Q: The target is holo-[acyl-carrier-protein] synthase from Veillonella: MKLGIDIIEIERIQKAIERNNAFIERVYTPTEVSYCKGKGKHQYESFAGLYAAKEAFLKALGTGMRYGSWQEIQIDHDELGAPYITISGVFKNIFEQAGYSDVQVSISHCQNIAMAQVILSK

The starting nanobody, numbered sequentially like the target, is: QLQLVESGGGLVQAGGSMRLSCAASGSISYGWLGWHRQAPGKQRELVAAIDSAGAYYDDSVKGRFTISRDNTKNTVYLQMNSLKVEDTAVYYCARDNPDDPLEEYWGQGTQVTVSS

A model of the two together, with the target as the first chain:
């Protein structure tokens, strides 16, 4: 069992997004962008939460960003709105080669901060 | 400070080819690098990108454009074939800071004009 956690200021995410489109296109999938933008005035909390979840996953996996891409770590939501992670590409191979079979995520935020926790289990 | 310098732009006839270069002041063997373009009156859009996992292309350029990198020269290329008038734009090279993904570096841009 491996644990990762990340905390990020929502304002940092908002500023990165507002500066230009490259951050969104680099980090988020089209599905994630649609999800976050659908939150309207609350979109930046959602973008920050998804970013924190991707960082928490990488911390739990122990690889950092050097092997794959951000978009291989997609945060989806079930019918009740609970987040879950869909892994693809290089990070999926690393996850499976390490013997992990399950990934769980929780995301929370307040006015200024988003955080996420990820648990990898065999 | 990381710097990106684009070159290779200019005027080309429709159906022609052109290669853009982006010289980086540091290593490009890892991290994300992308080519964006901005046509007059339009939003800047991602055209192609490359990272450790592979290369990615916008649907409008698939089969016509190829992104590649030369790690020994710290240079990223965009080979553009079968150019169309709608490819006319300022082309920008951009990359992340691998150690702080919220930081991005952008070049000054190079003009590509495709005439009919």
């Amino acid at each position: 069992m491996k644990l990762g956690i990340d905390i990020i200021e929502i304002e940092r995410i908002q500023k990165a997004i507002e500066r230009n489109n490259a951050f969104i296109e680099r980090v988020y999938t089209p599905t994630e962008v649609s999800y976050c933008k659908g939150k309207g005035k609350h979109q930046y909390e959602s973008f920050a939460g998804l970013y924190a979840a991707k960082e928490a996953f990488l911390k739990a996996l122990g690889t950092g960003m050097r092997y794959g891409s951000w978009q291989e770590i997609q945060i989806d939501h079930d019918e009740l709105g609970a987040p879950y992670i869909t892994i693809s590409g290089v990070f999926k191979n690393i996850f499976e080669q390490a013997g992990y079979s399950d990934v769980q995520v929780s995301i929370s935020h307040c006015q200024n901060i988003a955080m996420a926790q990820v648990i990898l289990s065999k | 400070q990381l710097q990106l310098v684009e070159s290779g732009g200019g005027l080309v006839q429709a159906g022609g080819s052109m290669r853009l270069s982006c010289a980086a002041s540091g290593s490009i063997s890892y991290g994300w690098l992308g080519w964006h373009r901005q046509a007059p009156g339009k939003q800047r859009e991602l055209v192609a990108a490359i990272d450790s996992a592979g290369a990615y292309y916008d649907d409008s350029v698939k089969g016509r454009f190829t992104i590649s990198r030369d790690n020994t020269k710290n240079t990223v290329y965009l080979q553009m074939n079968s150019l169309k008038v709608e490819d006319t734009a300022v082309y920008y090279c951009a990359r992340d800071n691998p150690d702080d993904p919220l930081e991005e570096y952008w070049g000054q841009g190079t003009q590509v004009t495709v005439s009919s």

A: Every structure and outcome here is a computed prediction, not a measurement.

Q: What does Tyr30Trp/Tyr56Arg do to the binder?

A: Tyr30 in CDR1 rests against target Arg66, and Tyr56 in CDR2 grazes target Ser69. The variant is predicted to bind far more tightly and becomes the incumbent. Trp30 keeps the Arg66 contact, while Arg56 forms a salt bridge with target Glu25. Binder Trp32 gains a hydrogen bond to Glu25, and binder Ser52 bonds to target Ser69 and Glu72, though binder Asp96 loses its bridge to target Arg26. The new charge pair probably helps, but this variant cannot separate the two mutations.

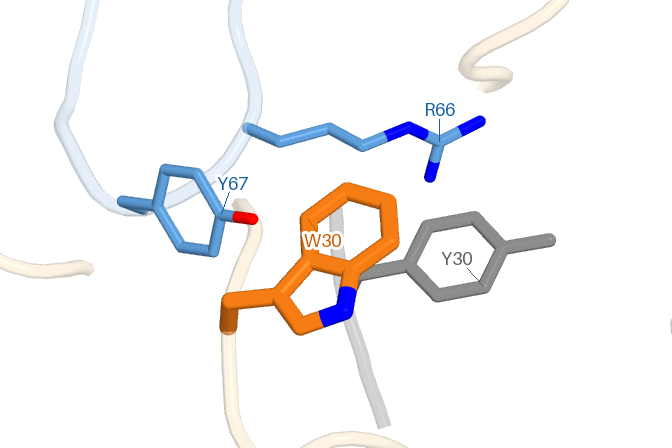
Tyr30Trp beside target Arg66 and Tyr67, with the old side chain gray, the new one orange and target residues blue. Throughout, dashed lines are the polar contacts of just the one model drawn; the discussion ignores those that don't recur across predictions.

Q: How about Leu102Tyr, in CDR3?

A: Leu102 nestles among target Arg12, Phe23 and Tyr51. By the model, this variant is far less likely to bind, and it has no reliable placement. Tyrosine's hydroxyl may be hard to bury in this largely nonpolar pocket.

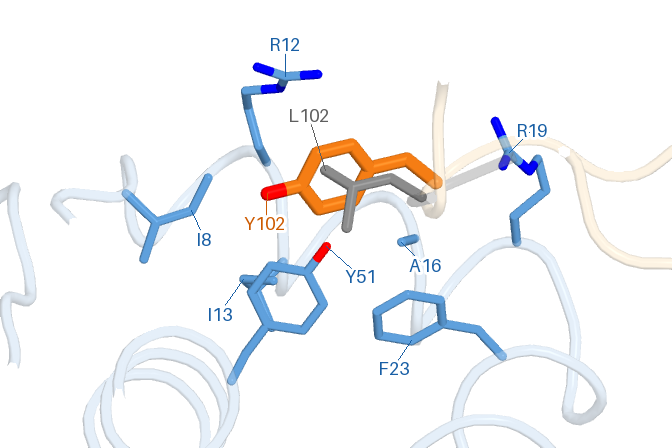
Leu102Tyr among target Ile8, Arg12, Phe23 and Tyr51.

Q: And Asp51Gln/Pro101Tyr?

A: Asp51 in CDR2 lies against target Ser69. Pro101 in CDR3 contacts target Trp70, and its backbone hydrogen-bonds to target Arg26. Predicted affinity decreases. Gln51 adds target Gln71 and Tyr101 adds target Met65, but binder Trp32 loses its bond to Glu25 and binder Ser52's contacts shift. Either larger side chain could be unsettling its neighbors.

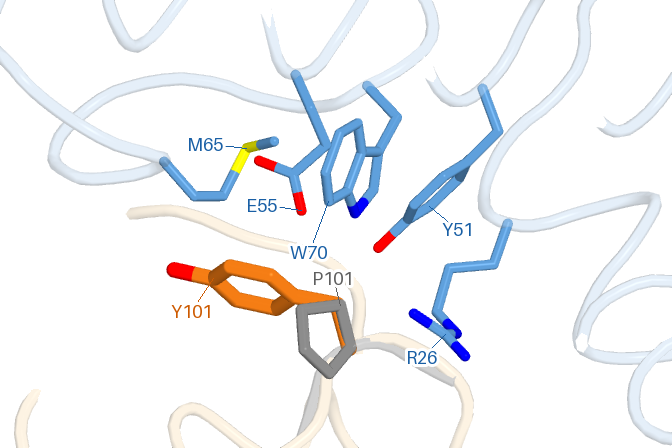
Pro101Tyr near target Arg26, Met65 and Trp70.

Q: What happens with Asp100Tyr?

A: This CDR3 aspartate forms a salt bridge with target Arg12. The variant falls far behind in the prediction, with no dependable binding pose. The lost charge, the ring's bulk or both may be responsible.

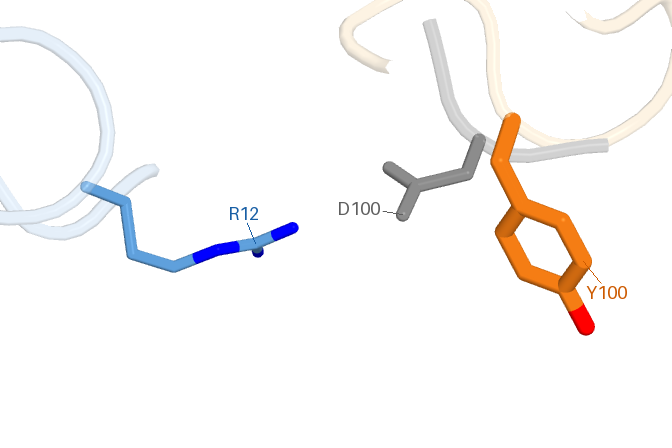
Asp100Tyr laid onto the earlier design's pose, beside target Arg12.

Q: How does Ser52Leu/Arg56Lys fare?

A: In CDR2, Ser52 touches target Gly68 and hydrogen-bonds to target Ser69 and Glu72, while Arg56 pairs with target Glu25. The variant underperforms in silico. Leu52 trades those bonds for packing against target Tyr67, and Lys56 bonds to target Gln71 instead of Glu25. Either loss could explain the result.

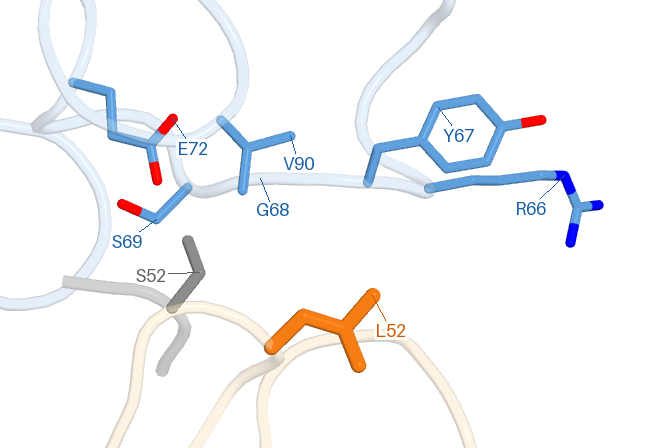
Ser52Leu near target Tyr67, Gly68, Ser69 and Glu72.

Q: What about Arg56Gly?

A: Arg56 supplies CDR2's salt bridge to target Glu25. The model finds binding much less likely and cannot place the variant with confidence. Glycine removes the charge and loosens the backbone, and both effects may matter.

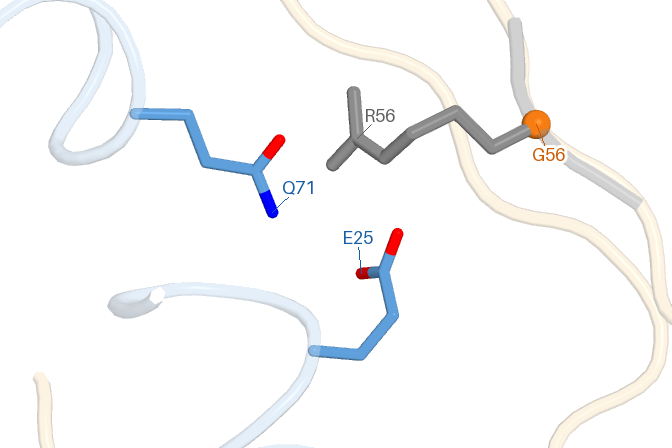
Arg56Gly laid onto the earlier design's pose, with target Glu25 and Gln71.

Q: And Asp51Gly?

A: Asp51 leans on target Ser69. The variant is predicted to bind more weakly. Gly51 makes no lasting contact, and despite gains elsewhere, binder Trp32 and Ser52 each lose a hydrogen bond. Aspartate may help hold CDR2 in shape.

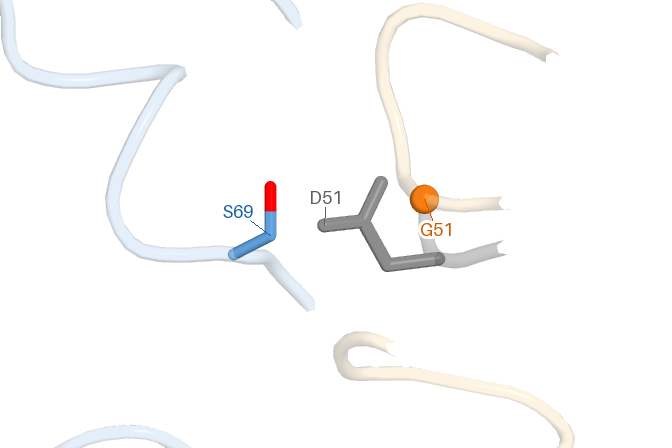
Asp51Gly beside target Ser69.

Q: What does Ser52Phe do?

A: Ser52 sits against target Gly68, bonding to Glu72 and the Ser69 backbone. Modelled affinity decreases. Phe52 only brushes target Val90, and those bonds disappear. As with leucine, a large nonpolar group seems a poor substitute for a small hydroxyl.

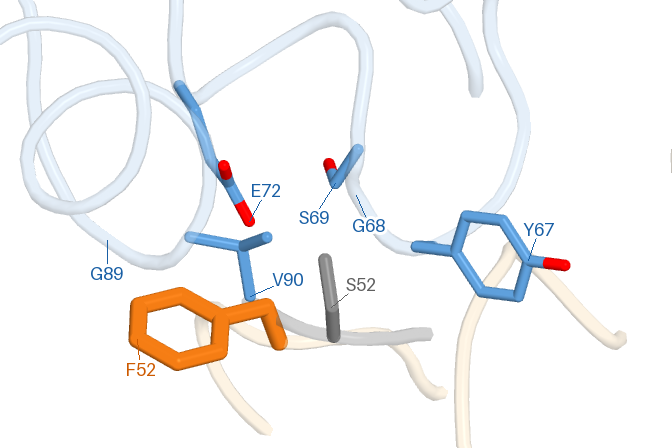
Ser52Phe near target Gly68, Ser69, Glu72 and Val90.

Q: How about Trp32Val, in CDR1?

A: Trp32 covers target Ala22 and Arg26 and hydrogen-bonds to target Glu25. This variant underperforms badly in silico. Val32 retains only Arg26, and binder Arg56 swaps its salt bridge for a bond to Glu25's backbone. The indole probably provides both a broad surface and a donor that positions Glu25.

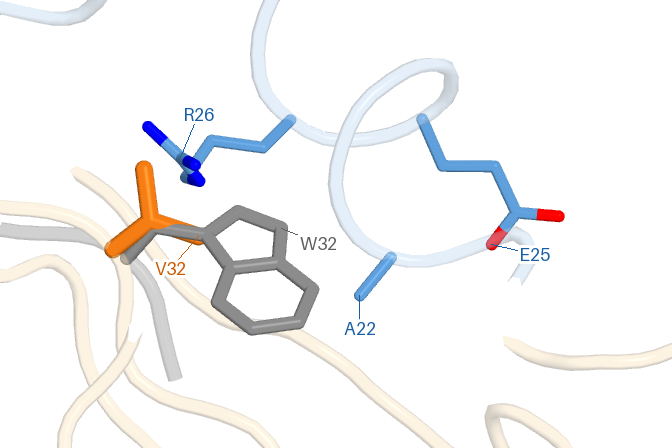
Trp32Val with target Ala22, Glu25 and Arg26.

Q: And Trp30Ile, in the same loop?

A: Trp30 lies against target Arg66. Predicted affinity drops sharply. Ile30 scarcely reaches Arg66, and binder Trp32 and Ser52 lose their hydrogen bonds. A broad aromatic face likely suits arginine's flat, charged end better than a short branched chain does.

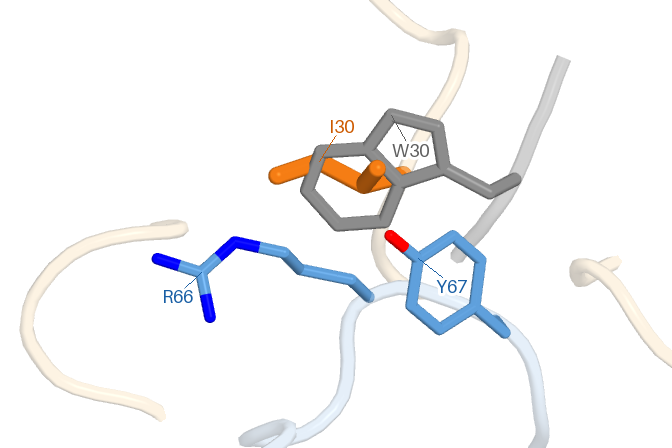
Trp30Ile beside target Arg66 and Tyr67.

Q: What happens with Glu104Leu?

A: Glu104 in CDR3 touches target Ala22 and forms a salt bridge with target Arg26. The variant comes out ahead in the prediction and is the new incumbent. Leu104 packs against target Asn21 and Arg26, while binder Leu46, Ser52 and Ala53 gain contacts. Burying a carboxylate costs it its surrounding water, so nonpolar packing may be worth more here than the bridge.

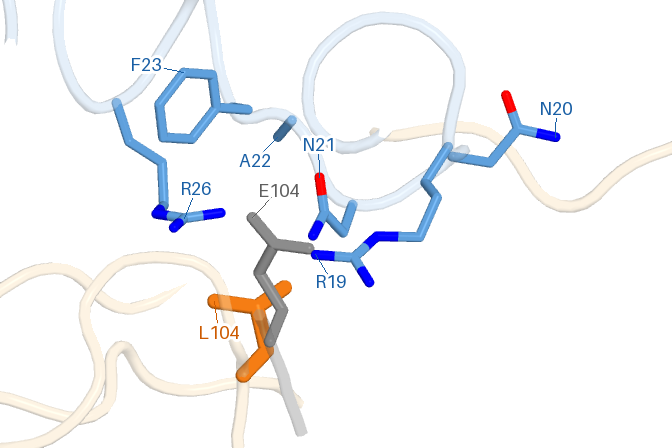
Glu104Leu near target Asn21, Ala22 and Arg26.

Q: How does Arg56Ile compare with that incumbent?

A: Arg56 still pairs with target Glu25. Binding is expected to be weaker. Ile56 hardly meets Glu25, and binder Trp32 loses its bond there too, suggesting that this spot favors a long, positively charged side chain.

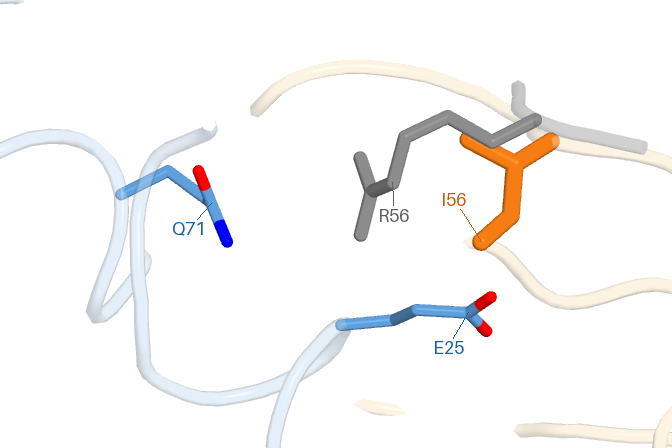
Arg56Ile with target Glu25 and Gln71.

Q: What about Pro98Glu, in CDR3?

A: Pro98 makes only glancing contact with target Met65 and Arg66. Predicted affinity is essentially unchanged, so the incumbent stays. Glu98 gains a salt bridge to Arg66, perhaps offset by contacts lost at binder Ser52 and Ala53.

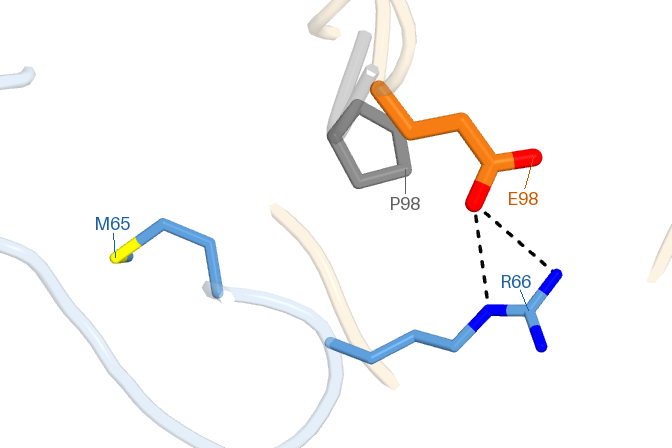
Pro98Glu beside target Met65 and Arg66.

Q: And Asp51Asn/Leu102Ile?

A: Asp51 touches target Ser69, and Leu102 occupies the pocket of target Arg12, Phe23 and Tyr51. The pair comes out behind in the prediction. Asn51 adds a hydrogen bond to target Gln71, and Ile102 also reaches target Ile8 and Ile13. However, binder framework residue Leu46 leaves target Ala22 and Glu25, and binder Ser52 loses its bond to Ser69's backbone. These losses may outweigh the gains.

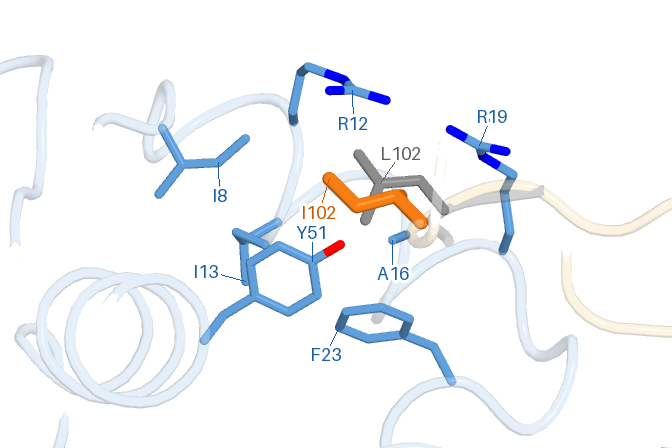
Leu102Ile among target Ile8, Arg12, Ile13, Phe23 and Tyr51.

Q: What does Leu102Ile do alone?

A: Besides sitting in that pocket, Leu102 bonds through its backbone to target Arg19 and Asn21. The variant is about level in silico and is not kept. Ile102 packs against the same three residues as leucine, with its backbone now bonding to target Arg26. This points to Asp51Asn as the likely liability in the pair.

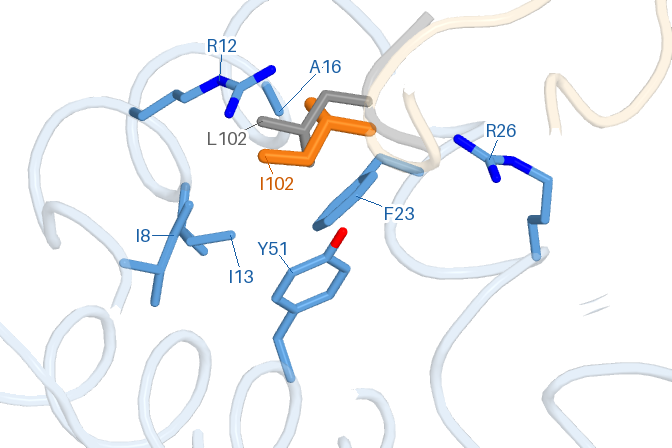
Leu102Ile with target Arg12, Phe23, Arg26 and Tyr51.

Q: How about Leu102Phe?

A: Leu102 again starts against target Arg12, Phe23 and Tyr51. The variant is predicted to bind more tightly and takes over as incumbent. Phe102 keeps those partners and adds target Ile8, Ile13 and Ala16. The ring seems to fill the pocket more completely, and the contrast with tyrosine suggests there is no place for an added hydroxyl.

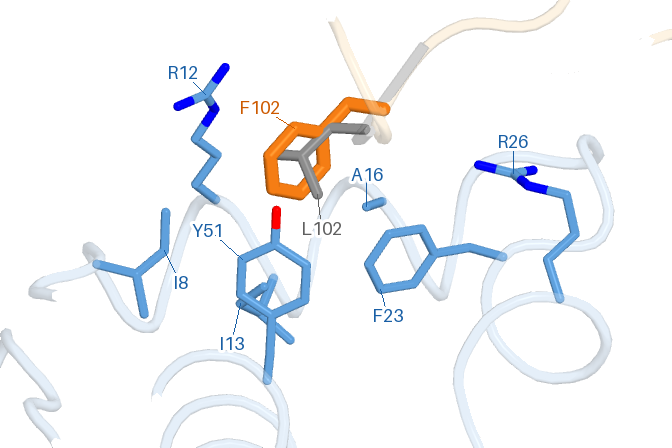
Leu102Phe among target Ile8, Arg12, Ile13, Ala16, Phe23 and Tyr51.

Q: And Asp100Gln/Phe102Gln?

A: Asp100 now only skims target Arg12, while Phe102 fills the pocket. Computed affinity decreases, so the incumbent stands. Gln100 has no stable contact, and Gln102 keeps only target Phe23. A polar amide probably suits the pocket poorly, though neither mutation is isolated.

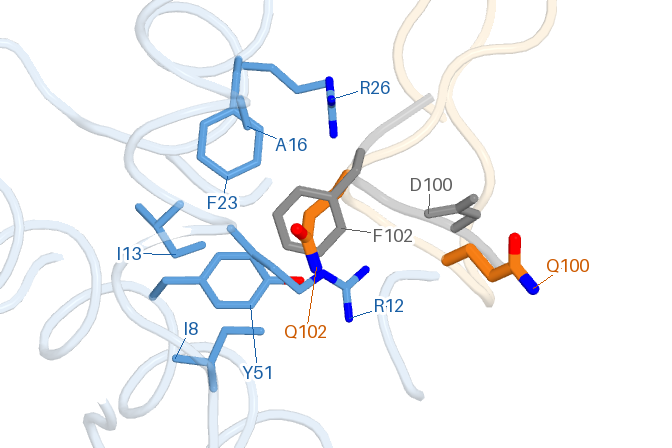
Asp100Gln/Phe102Gln near target Arg12, Phe23 and Tyr51.

Q: Which design ranks highest overall?

A: Tyr30Trp/Tyr56Arg/Leu102Phe/Glu104Leu, which is predicted to bind far more tightly than the start and has a confidently modelled interface: QLQLVESGGGLVQAGGSMRLSCAASGSISWGWLGWHRQAPGKQRELVAAIDSAGARYDDSVKGRFTISRDNTKNTVYLQMNSLKVEDTAVYYCARDNPDDPFELYWGQGTQVTVSS

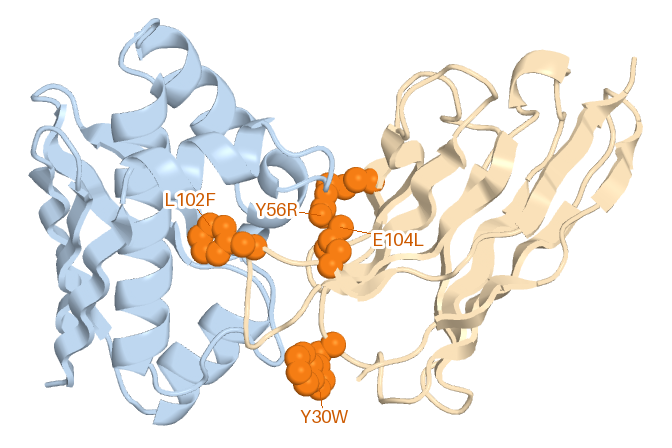
The final complex, with the target pale blue, the binder pale orange and side chains that differ from the start as orange spheres.

Q: What does this target want from a binder?

A: In CDR3, the predictions favor phenylalanine at 102, filling the nonpolar pocket among the target's Ile8, Ile13, Phe23 and Tyr51, and leucine over glutamate at 104, beside target Arg26. In CDR1 they favor two tryptophans: Trp30 against target Arg66, and Trp32 across target Ala22 and Arg26 with a bond to Glu25. In CDR2 the preference is polar: Arg56 paired with target Glu25, a small Ser52 bonding to target Ser69 and Glu72, and Asp51 next to it.

They disfavor tyrosine at binder positions 100 and 102, smaller aliphatic residues at 30 and 32, bulky nonpolar ones at 52, glycine at 51, and loss of the arginine at 56. An extra contact or salt bridge does not by itself raise predicted affinity, particularly when the hydrogen bonds of binder Trp32 and Ser52 are disturbed along the way.